# Editing a minibinder against fructose-1,6-bisphosphatase

Target sequence: MAGKKKTSAKPAPKKSNSAKAQADTFSLVMDRNLALEVVRVTEAAALSASLLMGRGDEKAADQAAVDSMRQALNSLSIEGTVVIGEGERDEAPMLYIGEKVGTGKGPKIDIALDPLEGTTITAMGGPNALAVIAMAEHGGFLNAPDVYMEKIAVGPGLPEGVIDLDRKPAENLKAIAKAKGAEVSDLVVCILDRPRHQELIAAVRKAGARIMLISDGDVSGVIATAQIDAGVDVYMGTGGAPEGVLAAAALRCIGGQMQGRLLFRNEDEKARAKKWGVTDLNKKYGLKDMASGDVMFAATGVTTGPMLRGVRRFAGGAVTHSVVMRSKSGTVRYVEAHHNWRRKADPVKLSAKS

Starting binder sequence: MDDFDDVRSDEFGRRSLAILRDAARGRDVSDDELREAVARLRRWERETGDFSRALYRLYEYLRERLGFSRRSAARAVASFIYEFLI

A model of the two together, with the target as the first chain:
Amino acid sequence: MAGKKKTSAKPAPKKSNSAKAQADTFSLVMDRNLALEVVRVTEAAALSASLLMGRGDEKAADQAAVDSMRQALNSLSIEGTVVIGEGERDEAPMLYIGEKVGTGKGPKIDIALDPLEGTTITAMGGPNALAVIAMAEHGGFLNAPDVYMEKIAVGPGLPEGVIDLDRKPAENLKAIAKAKGAEVSDLVVCILDRPRHQELIAAVRKAGARIMLISDGDVSGVIATAQIDAGVDVYMGTGGAPEGVLAAAALRCIGGQMQGRLLFRNEDEKARAKKWGVTDLNKKYGLKDMASGDVMFAATGVTTGPMLRGVRRFAGGAVTHSVVMRSKSGTVRYVEAHHNWRRKADPVKLSAKS
Amino acid sequence: MDDFDDVRSDEFGRRSLAILRDAARGRDVSDDELREAVARLRRWERETGDFSRALYRLYEYLRERLGFSRRSAARAVASFIYEFLI
Repeated sequence: MAGKKKTSAKPAPKKSNSAKAQADTFSLVMDRNLALEVVRVTEAAALSASLLMGRGDEKAADQAAVDSMRQALNSLSIEGTVVIGEGERDEAPMLYIGEKVGTGKGPKIDIALDPLEGTTITAMGGPNALAVIAMAEHGGFLNAPDVYMEKIAVGPGLPEGVIDLDRKPAENLKAIAKAKGAEVSDLVVCILDRPRHQELIAAVRKAGARIMLISDGDVSGVIATAQIDAGVDVYMGTGGAPEGVLAAAALRCIGGQMQGRLLFRNEDEKARAKKWGVTDLNKKYGLKDMASGDVMFAATGVTTGPMLRGVRRFAGGAVTHSVVMRSKSGTVRYVEAHHNWRRKADPVKLSAKS
Repeated sequence: MDDFDDVRSDEFGRRSLAILRDAARGRDVSDDELREAVARLRRWERETGDFSRALYRLYEYLRERLGFSRRSAARAVASFIYEFLI
């Protein structure tokens, strides 16, 4: 191999190749090892939330999840910036938008996170609560304003363009059924159970499809379209735009299609979106518009759901169940961790015999 | 190893005190009170054999006896989980 060929492995790179050089660094540094370290971040949040959840102090559980996630993030060798975060409150360290995390050494990483997805679930002890994080190369995530987003998503293996937010629900369902070699009546549509979805639900039922209503967790609802055994064919509905970015990051890792469009309830929300850098208020966002480049996604179960088992506590420890995946490999990795309190709480105790 | 004096010479005791001092920042809580909290945590874990019960008892103790806010007490137990369970 000639030395000239090594220097031109990417023919005619220009000075603007900072993004390509960073992508190459991202591949080398943010590979398999960082993926496993990120699981510790979601594990910390899930363990802390589960300790305090259901004890009449939901805010304490939420605060504990945030603090644990932040501590674990700050141990990573990254220059991290929170792009999708928890809050803007100045009194608590919150993983706020713009917060720098990590050691300050390593690749520049943008972070989207939800330390305790489904805040309503935490008060009720309901199923499918998750701790969630996504990472992208710098600039890879949409800076989503805190407004609503209309969403449609499907899993992998379907023709490009099978879904379109501009089509009526029945037309999308017919296209999906045809692509799957199925009838519309065989399809399951996942929808958030919200009053704003009454018309959507009626249209889906009129088309003859089945519905899975969920109380929270449209991120997990979108992921379910890509899980072979989840029994969800399509996700439809309106939820938070920040959650849309997290869902898009997951689909970038496991495959699928997604479209989103911001929805504004008033002129103040439009003004805020423009301040956030949104120039086209009617833009239809595709998957790569929300999460571009190399992306990593991890989640840990807080309460048991279809994707992950919740935290199980035992005398002397706990068990967590997590998933981690990267867009570069498409590998979906489940991690069951058995945490041992006593061994870590007394690490310097040594037997005289040894 | 439950001895109050042993807490200062013990790696667990040192790390636990650091956690509690950080969570107590800006509060009128003495080091002796924090050392007592660590000693209680160790006792509760031994008695129950269950770190979750011991940490929740610590949470209540911080709130009820040492005047920690919900937020500060929750932060403290989250730090114990990060430091000693993860």

Every complex below was modeled and every binding outcome predicted, rather than measured.

## Serine 52 to asparagine

With serine 52 changed to asparagine, predicted binding improved over the starting sequence. Ser52, on the binder's third helix, had only grazed the target's Leu51 and Arg313. Asparagine hydrogen-bonded to Arg313 and to the target backbone at Phe314 and Gly317. Its longer reach and two-sided amide probably outweighed the contacts lost by binder Gly49 and Phe51. This design became the parent sequence.

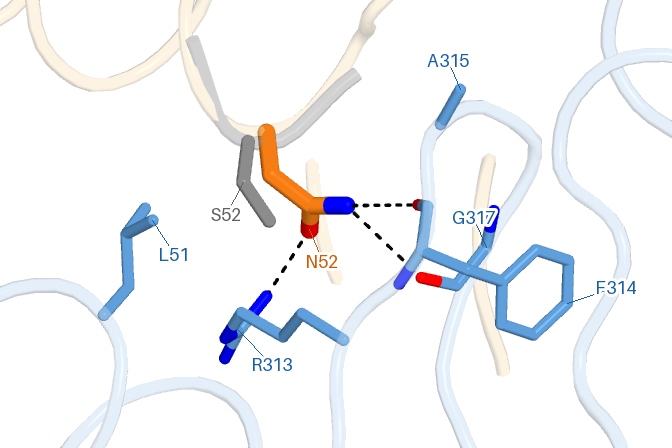
Serine 52 (gray, old) to asparagine (orange, new), with target residues in blue, including Arg313, Phe314 and Gly317. Each close-up shows one of several predicted models, with close polar atoms joined by dashes; the description keeps to bonds found in a majority of the models.

## Serine 9 to asparagine, arginine 75 to glutamine, alanine 78 to phenylalanine

If I had to sum up this prediction, it'd be "far worse." On the binder's fourth helix, Phe78 kept alanine's contacts with target Asp67 and Ser68 and reached Gln71, but three other residues along that helix lost contacts. The ring may have been too bulky, though its effect wasn't isolated. Binder Gln75 still met Asp67, and Asn9 had no lasting partner.

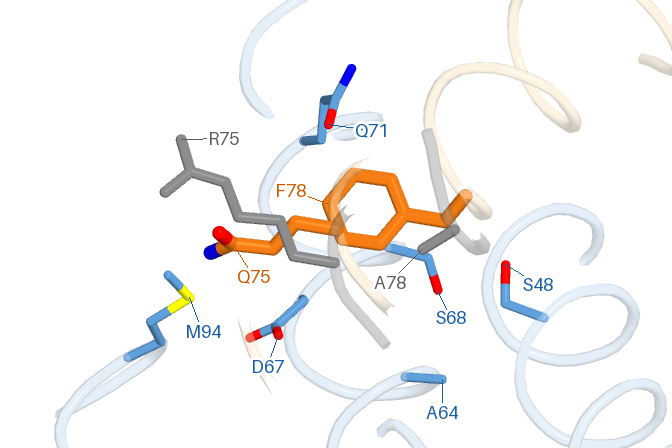
Alanine 78 to phenylalanine and arginine 75 to glutamine, near target Asp67, Ser68 and Gln71.

## Leucine 85 to tyrosine

Under leucine 85 to tyrosine, predicted binding was essentially unaffected. At the end of the fourth helix, tyrosine kept leucine's contacts with target Leu47, Gly317, His339 and Trp341 and added Ala318. The site apparently accepted either large side chain, and the parent sequence kept leucine.

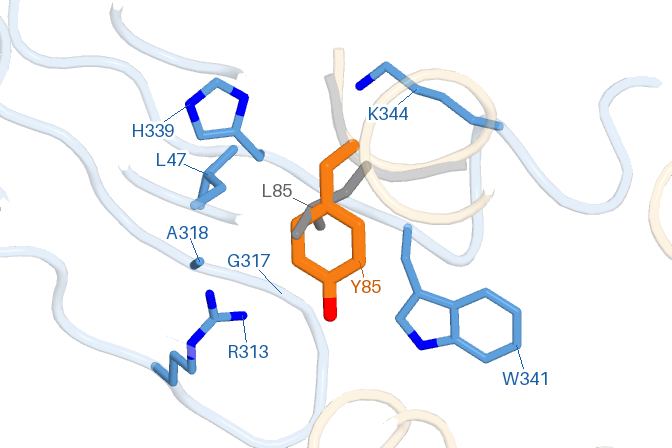
Leucine 85 to tyrosine, among target Leu47, Ala318, His339 and Trp341.

## Tyrosine 82 to phenylalanine, phenylalanine 84 to methionine, leucine 85 to threonine

Relative to the parent sequence, these edits seemed to strongly disfavor the modeled complex. Binder Phe82 lacked the hydroxyl that had bonded to target Ser75, and the short Thr85 only skimmed leucine's site. The binder shifted, with its Met84 meeting target Trp341 and Lys344. Poorer packing at position 85 was one plausible cause.

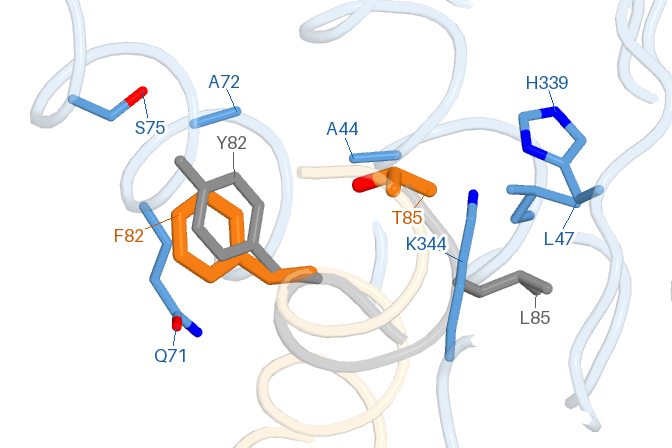
Leucine 85 to threonine and tyrosine 82 to phenylalanine near target Leu47 and Ser75, with the old binder overlaid on the new pose.

## Aspartate 50 to glutamate, alanine 78 to glycine, leucine 85 to lysine

With this trio, predicted binding deteriorated sharply. The binder couldn't be placed reliably, leaving its new contacts unknown. Lysine would bring a charge against target Leu47 and Trp341, and glycine can loosen a helix, so either may have contributed.

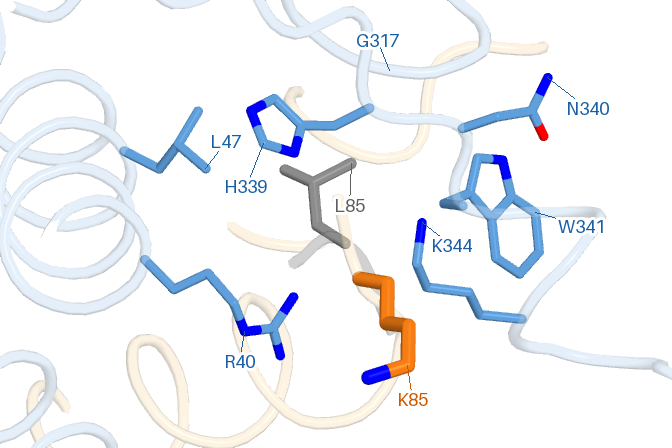
Leucine 85 to lysine, overlaid on the parent's pose near target Leu47 and Trp341.

## Arginine 70 to lysine, glutamate 83 to proline, leucine 85 to aspartate

My short verdict on this prediction would be "much worse." Again, no dependable arrangement emerged. Proline may have disrupted the fourth helix, and a small, charged aspartate would be a poor substitute for leucine's nonpolar packing.

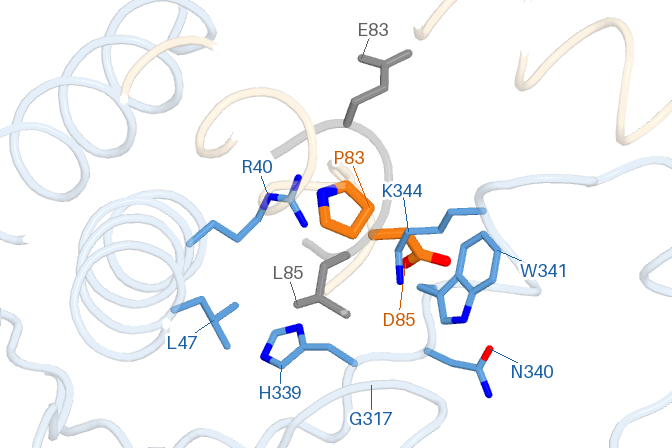
Leucine 85 to aspartate and glutamate 83 to proline, overlaid on the parent's pose near target Leu47, Trp341 and Lys344.

## Methionine 1 to glutamate, arginine 8 to asparagine, phenylalanine 12 to valine

Under these edits, computed binding was worse. In the binder's first helix, Asn8 traded a like-charge encounter with target Lys349 for contact with Pro347, while Val12 still touched target Ala345. Position 1 stayed off the interface. These contacts didn't explain the decline.

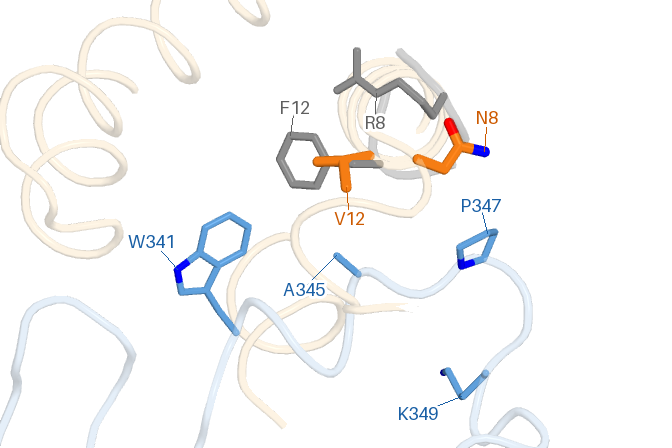
Phenylalanine 12 to valine and arginine 8 to asparagine, near target Ala345, Pro347 and Lys349.

## Aspartate 50 to asparagine

Relative to the parent sequence, aspartate 50 to asparagine seemed to leave predicted binding unchanged. Both versions of this loop residue rested against target Ala315, suggesting that the negative charge was dispensable. The edit wasn't kept.

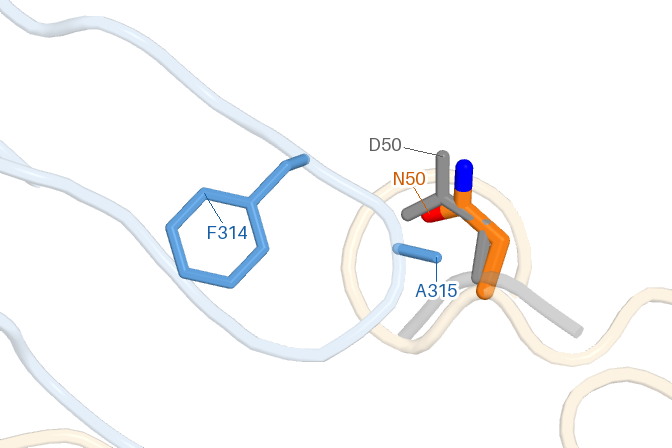
Aspartate 50 to asparagine, beside target Phe314 and Ala315.

## Aspartate 5 to arginine, glutamate 45 to arginine, phenylalanine 84 to methionine

For this design, predicted binding deteriorated. Glu45, on the binder's second helix, had leaned on target Trp341 and formed a salt bridge with Arg342. Arginine gave up both interactions, making the charge reversal a likely contributor. Binder Met84 still met target Ala345, and Arg5 made no steady contact.

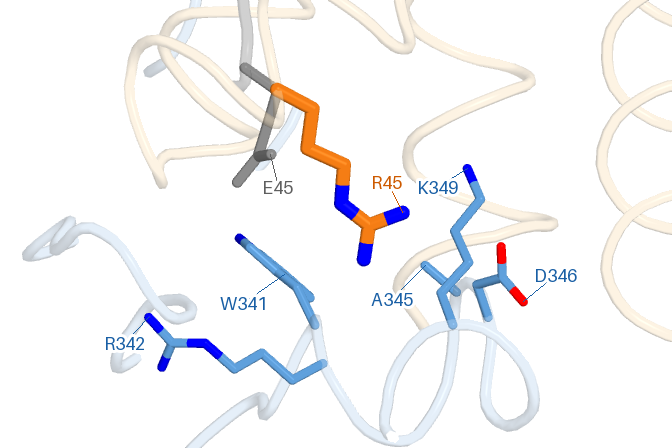
Glutamate 45 to arginine, near target Trp341 and Arg342.

## Aspartate 50 to arginine

I'd sum up the prediction for aspartate 50 to arginine as "far worse." Contact with target Ala315 survived, but binder Asn52 lost its hydrogen bonds to target Arg313 and Phe314, and gains elsewhere didn't compensate. Since neutral asparagine had been tolerated here, arginine's length or positive charge probably disturbed that network.

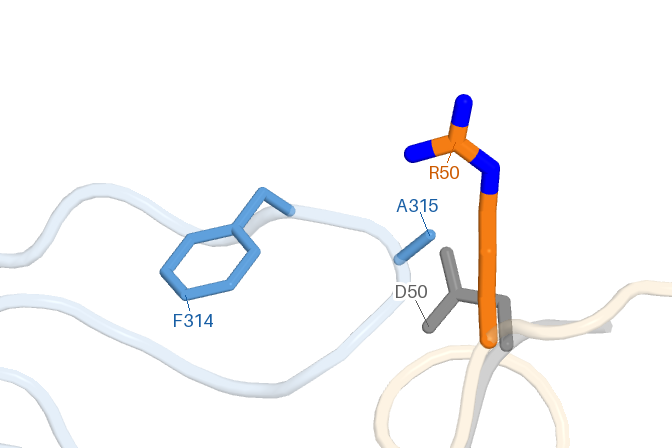
Aspartate 50 to arginine, beside target Phe314 and Ala315.

## Aspartate 2 to asparagine

Under aspartate 2 to asparagine, modeled binding was about the same. Neither side chain engaged the target steadily from the binder's N-terminal loop, and the parent sequence stayed as it was.

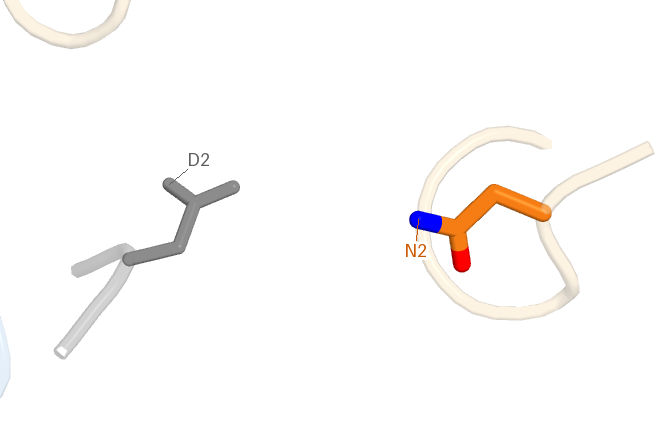
Aspartate 2 to asparagine, with the old binder overlaid on the new pose and no target residue nearby.

## Arginine 15 to glutamine, arginine 71 to glycine, alanine 78 to arginine

Compared with the parent sequence, these edits were predicted to strongly disfavor binding. Binder Gln15 lost arginine's hydrogen bond to the target's Lys344 backbone, and Gly71 gave up packing against target Gln63 and Pro93. Binder Arg78 gained a hydrogen bond to target Gln71 as neighboring Ser79 lost its own. Any of the three could have mattered.

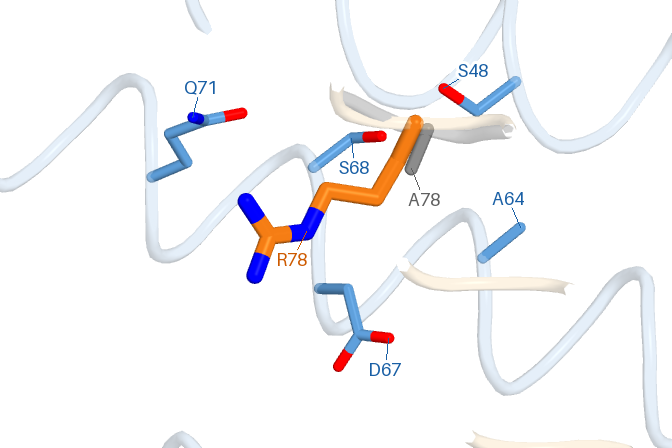
Alanine 78 to arginine, near target Asp67, Ser68 and Gln71.

## Asparagine 52 to tyrosine, leucine 55 to isoleucine, alanine 74 to tyrosine

Here, predicted binding deteriorated steeply. Binder Tyr52 exchanged asparagine's hydrogen-bond network for a bond to the target's Leu47 backbone, and Ile55 scarcely reached target Leu51. Binder Tyr74 found target Leu52 and Ala60, but nearby Arg70 lost packing. The dismantled network was a reasonable suspect, though not an isolated one.

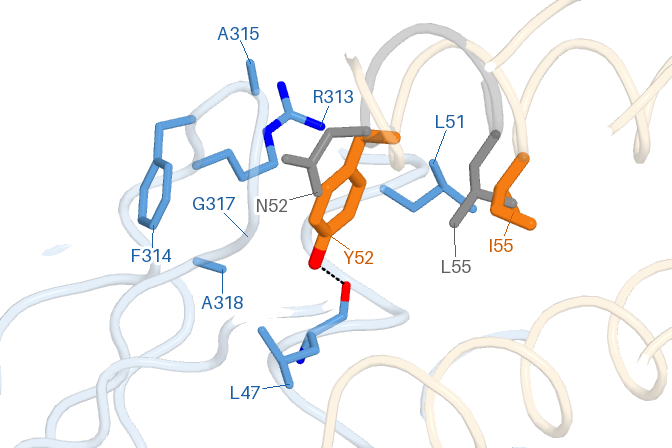
Asparagine 52 to tyrosine and leucine 55 to isoleucine, near target Leu47, Leu51 and Arg313.

## Arginine 70 to serine, leucine 85 to tyrosine, isoleucine 86 to methionine

In a word, this prediction was "better." Binder Ser70 replaced a salt bridge to target Asp57 with a hydrogen bond and no longer lay against Lys59. Tyr85 again added target Ala318, while the binder's terminal Met86 gained a backbone hydrogen bond to target Arg40. Tyrosine alone had been neutral, so the gain presumably needed at least one other edit. This design became the parent sequence.

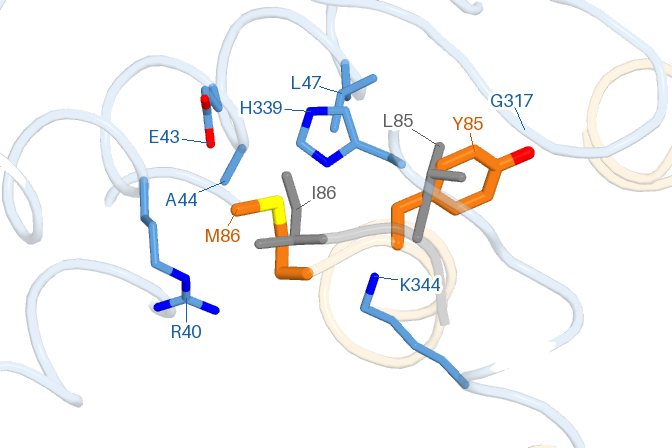
Leucine 85 to tyrosine and isoleucine 86 to methionine, near target Arg40, Leu47 and His339.

## Arginine 75 to methionine, serine 79 to glycine, tyrosine 85 to leucine

Under these edits, predicted binding was worse than the new parent's. Binder Met75 couldn't keep arginine's salt bridge to target Asp67, and Gly79 lost serine's hydrogen bond to target Gln71. Leucine had previously matched tyrosine at position 85, so those polar losses seemed the likelier cause.

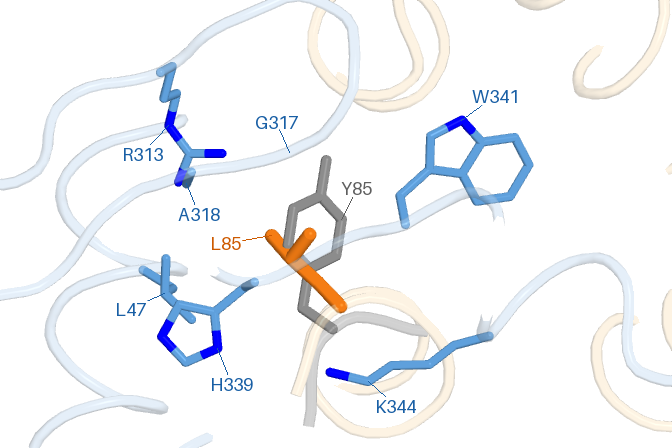
Tyrosine 85 to leucine, among target Leu47, Ala318, His339 and Trp341.

## Alanine 78 to glycine

Relative to the parent sequence, alanine 78 to glycine seemed to disfavor the modeled complex. Packing against target Ala64 and a backbone hydrogen bond to Ser68 faded, and binder Tyr85 lost hold of target His339. Although binder Ser79 gained bonds to target Asp67, alanine's methyl group had probably helped seat and stiffen the helix.

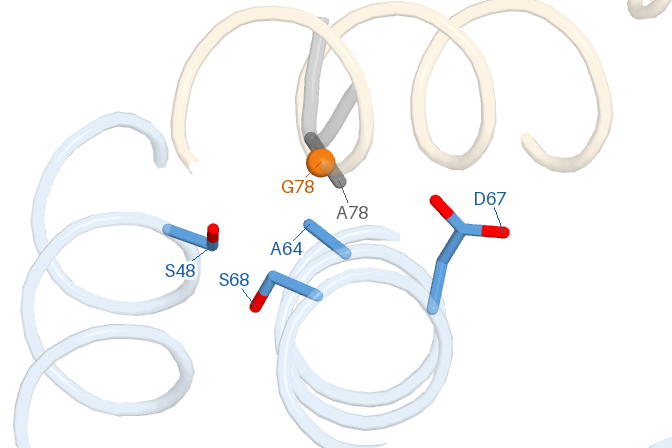
Alanine 78 to glycine, near target Ala64, Asp67 and Ser68.

## Arginine 71 to leucine, alanine 74 to glycine, arginine 75 to methionine

With these edits, predicted binding fell far below the parent's. Binder Leu71 removed a positive charge near target Lys59, but Gly74 gave up packing against target Ala60, Gln63 and Ala64, and Met75 lost the salt bridge to target Asp67. Together, those losses probably outweighed any relief from repulsion.

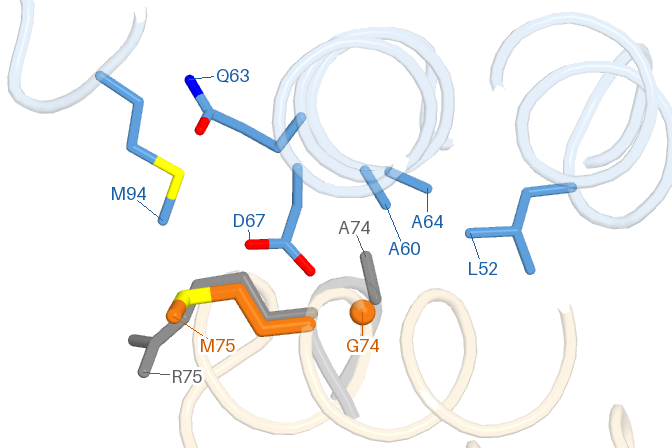
Arginine 75 to methionine and alanine 74 to glycine, near target Ala60, Ala64 and Asp67.

## What this target wants from a binder

The best design combined serine 52 to asparagine, arginine 70 to serine, leucine 85 to tyrosine and isoleucine 86 to methionine. Its predicted binding was far better than the start's.

Final binder sequence: MDDFDDVRSDEFGRRSLAILRDAARGRDVSDDELREAVARLRRWERETGDFNRALYRLYEYLRERLGFSSRSAARAVASFIYEFYM

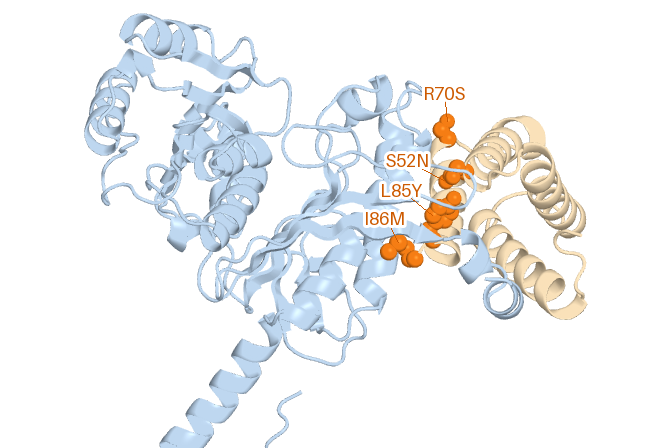
The final complex, with the target pale blue, the binder pale orange and the changed side chains as orange spheres.

The binder's fourth helix carried most of the interface. There, the predictions favored alanine at 78 and probably 74, close against the target helix around Ala64, and leucine or tyrosine at 85, beside target Leu47 and Trp341. Combined edits suggested keeping binder Arg75, Ser79 and Glu45 as polar partners for target Asp67, Gln71 and Arg342, respectively. Binder Ser70 and Met86 were supported only as part of a group.

On the third helix, the predictions favored asparagine at 52 to hydrogen-bond with the target loop from Arg313 to Gly317, with aspartate or asparagine nearby at 50. They disfavored arginine at 50 and glycine at 78, each on its own. Less directly, they argued against bulk at 78, small polar or charged side chains at 85, and glycine or proline elsewhere in the fourth helix.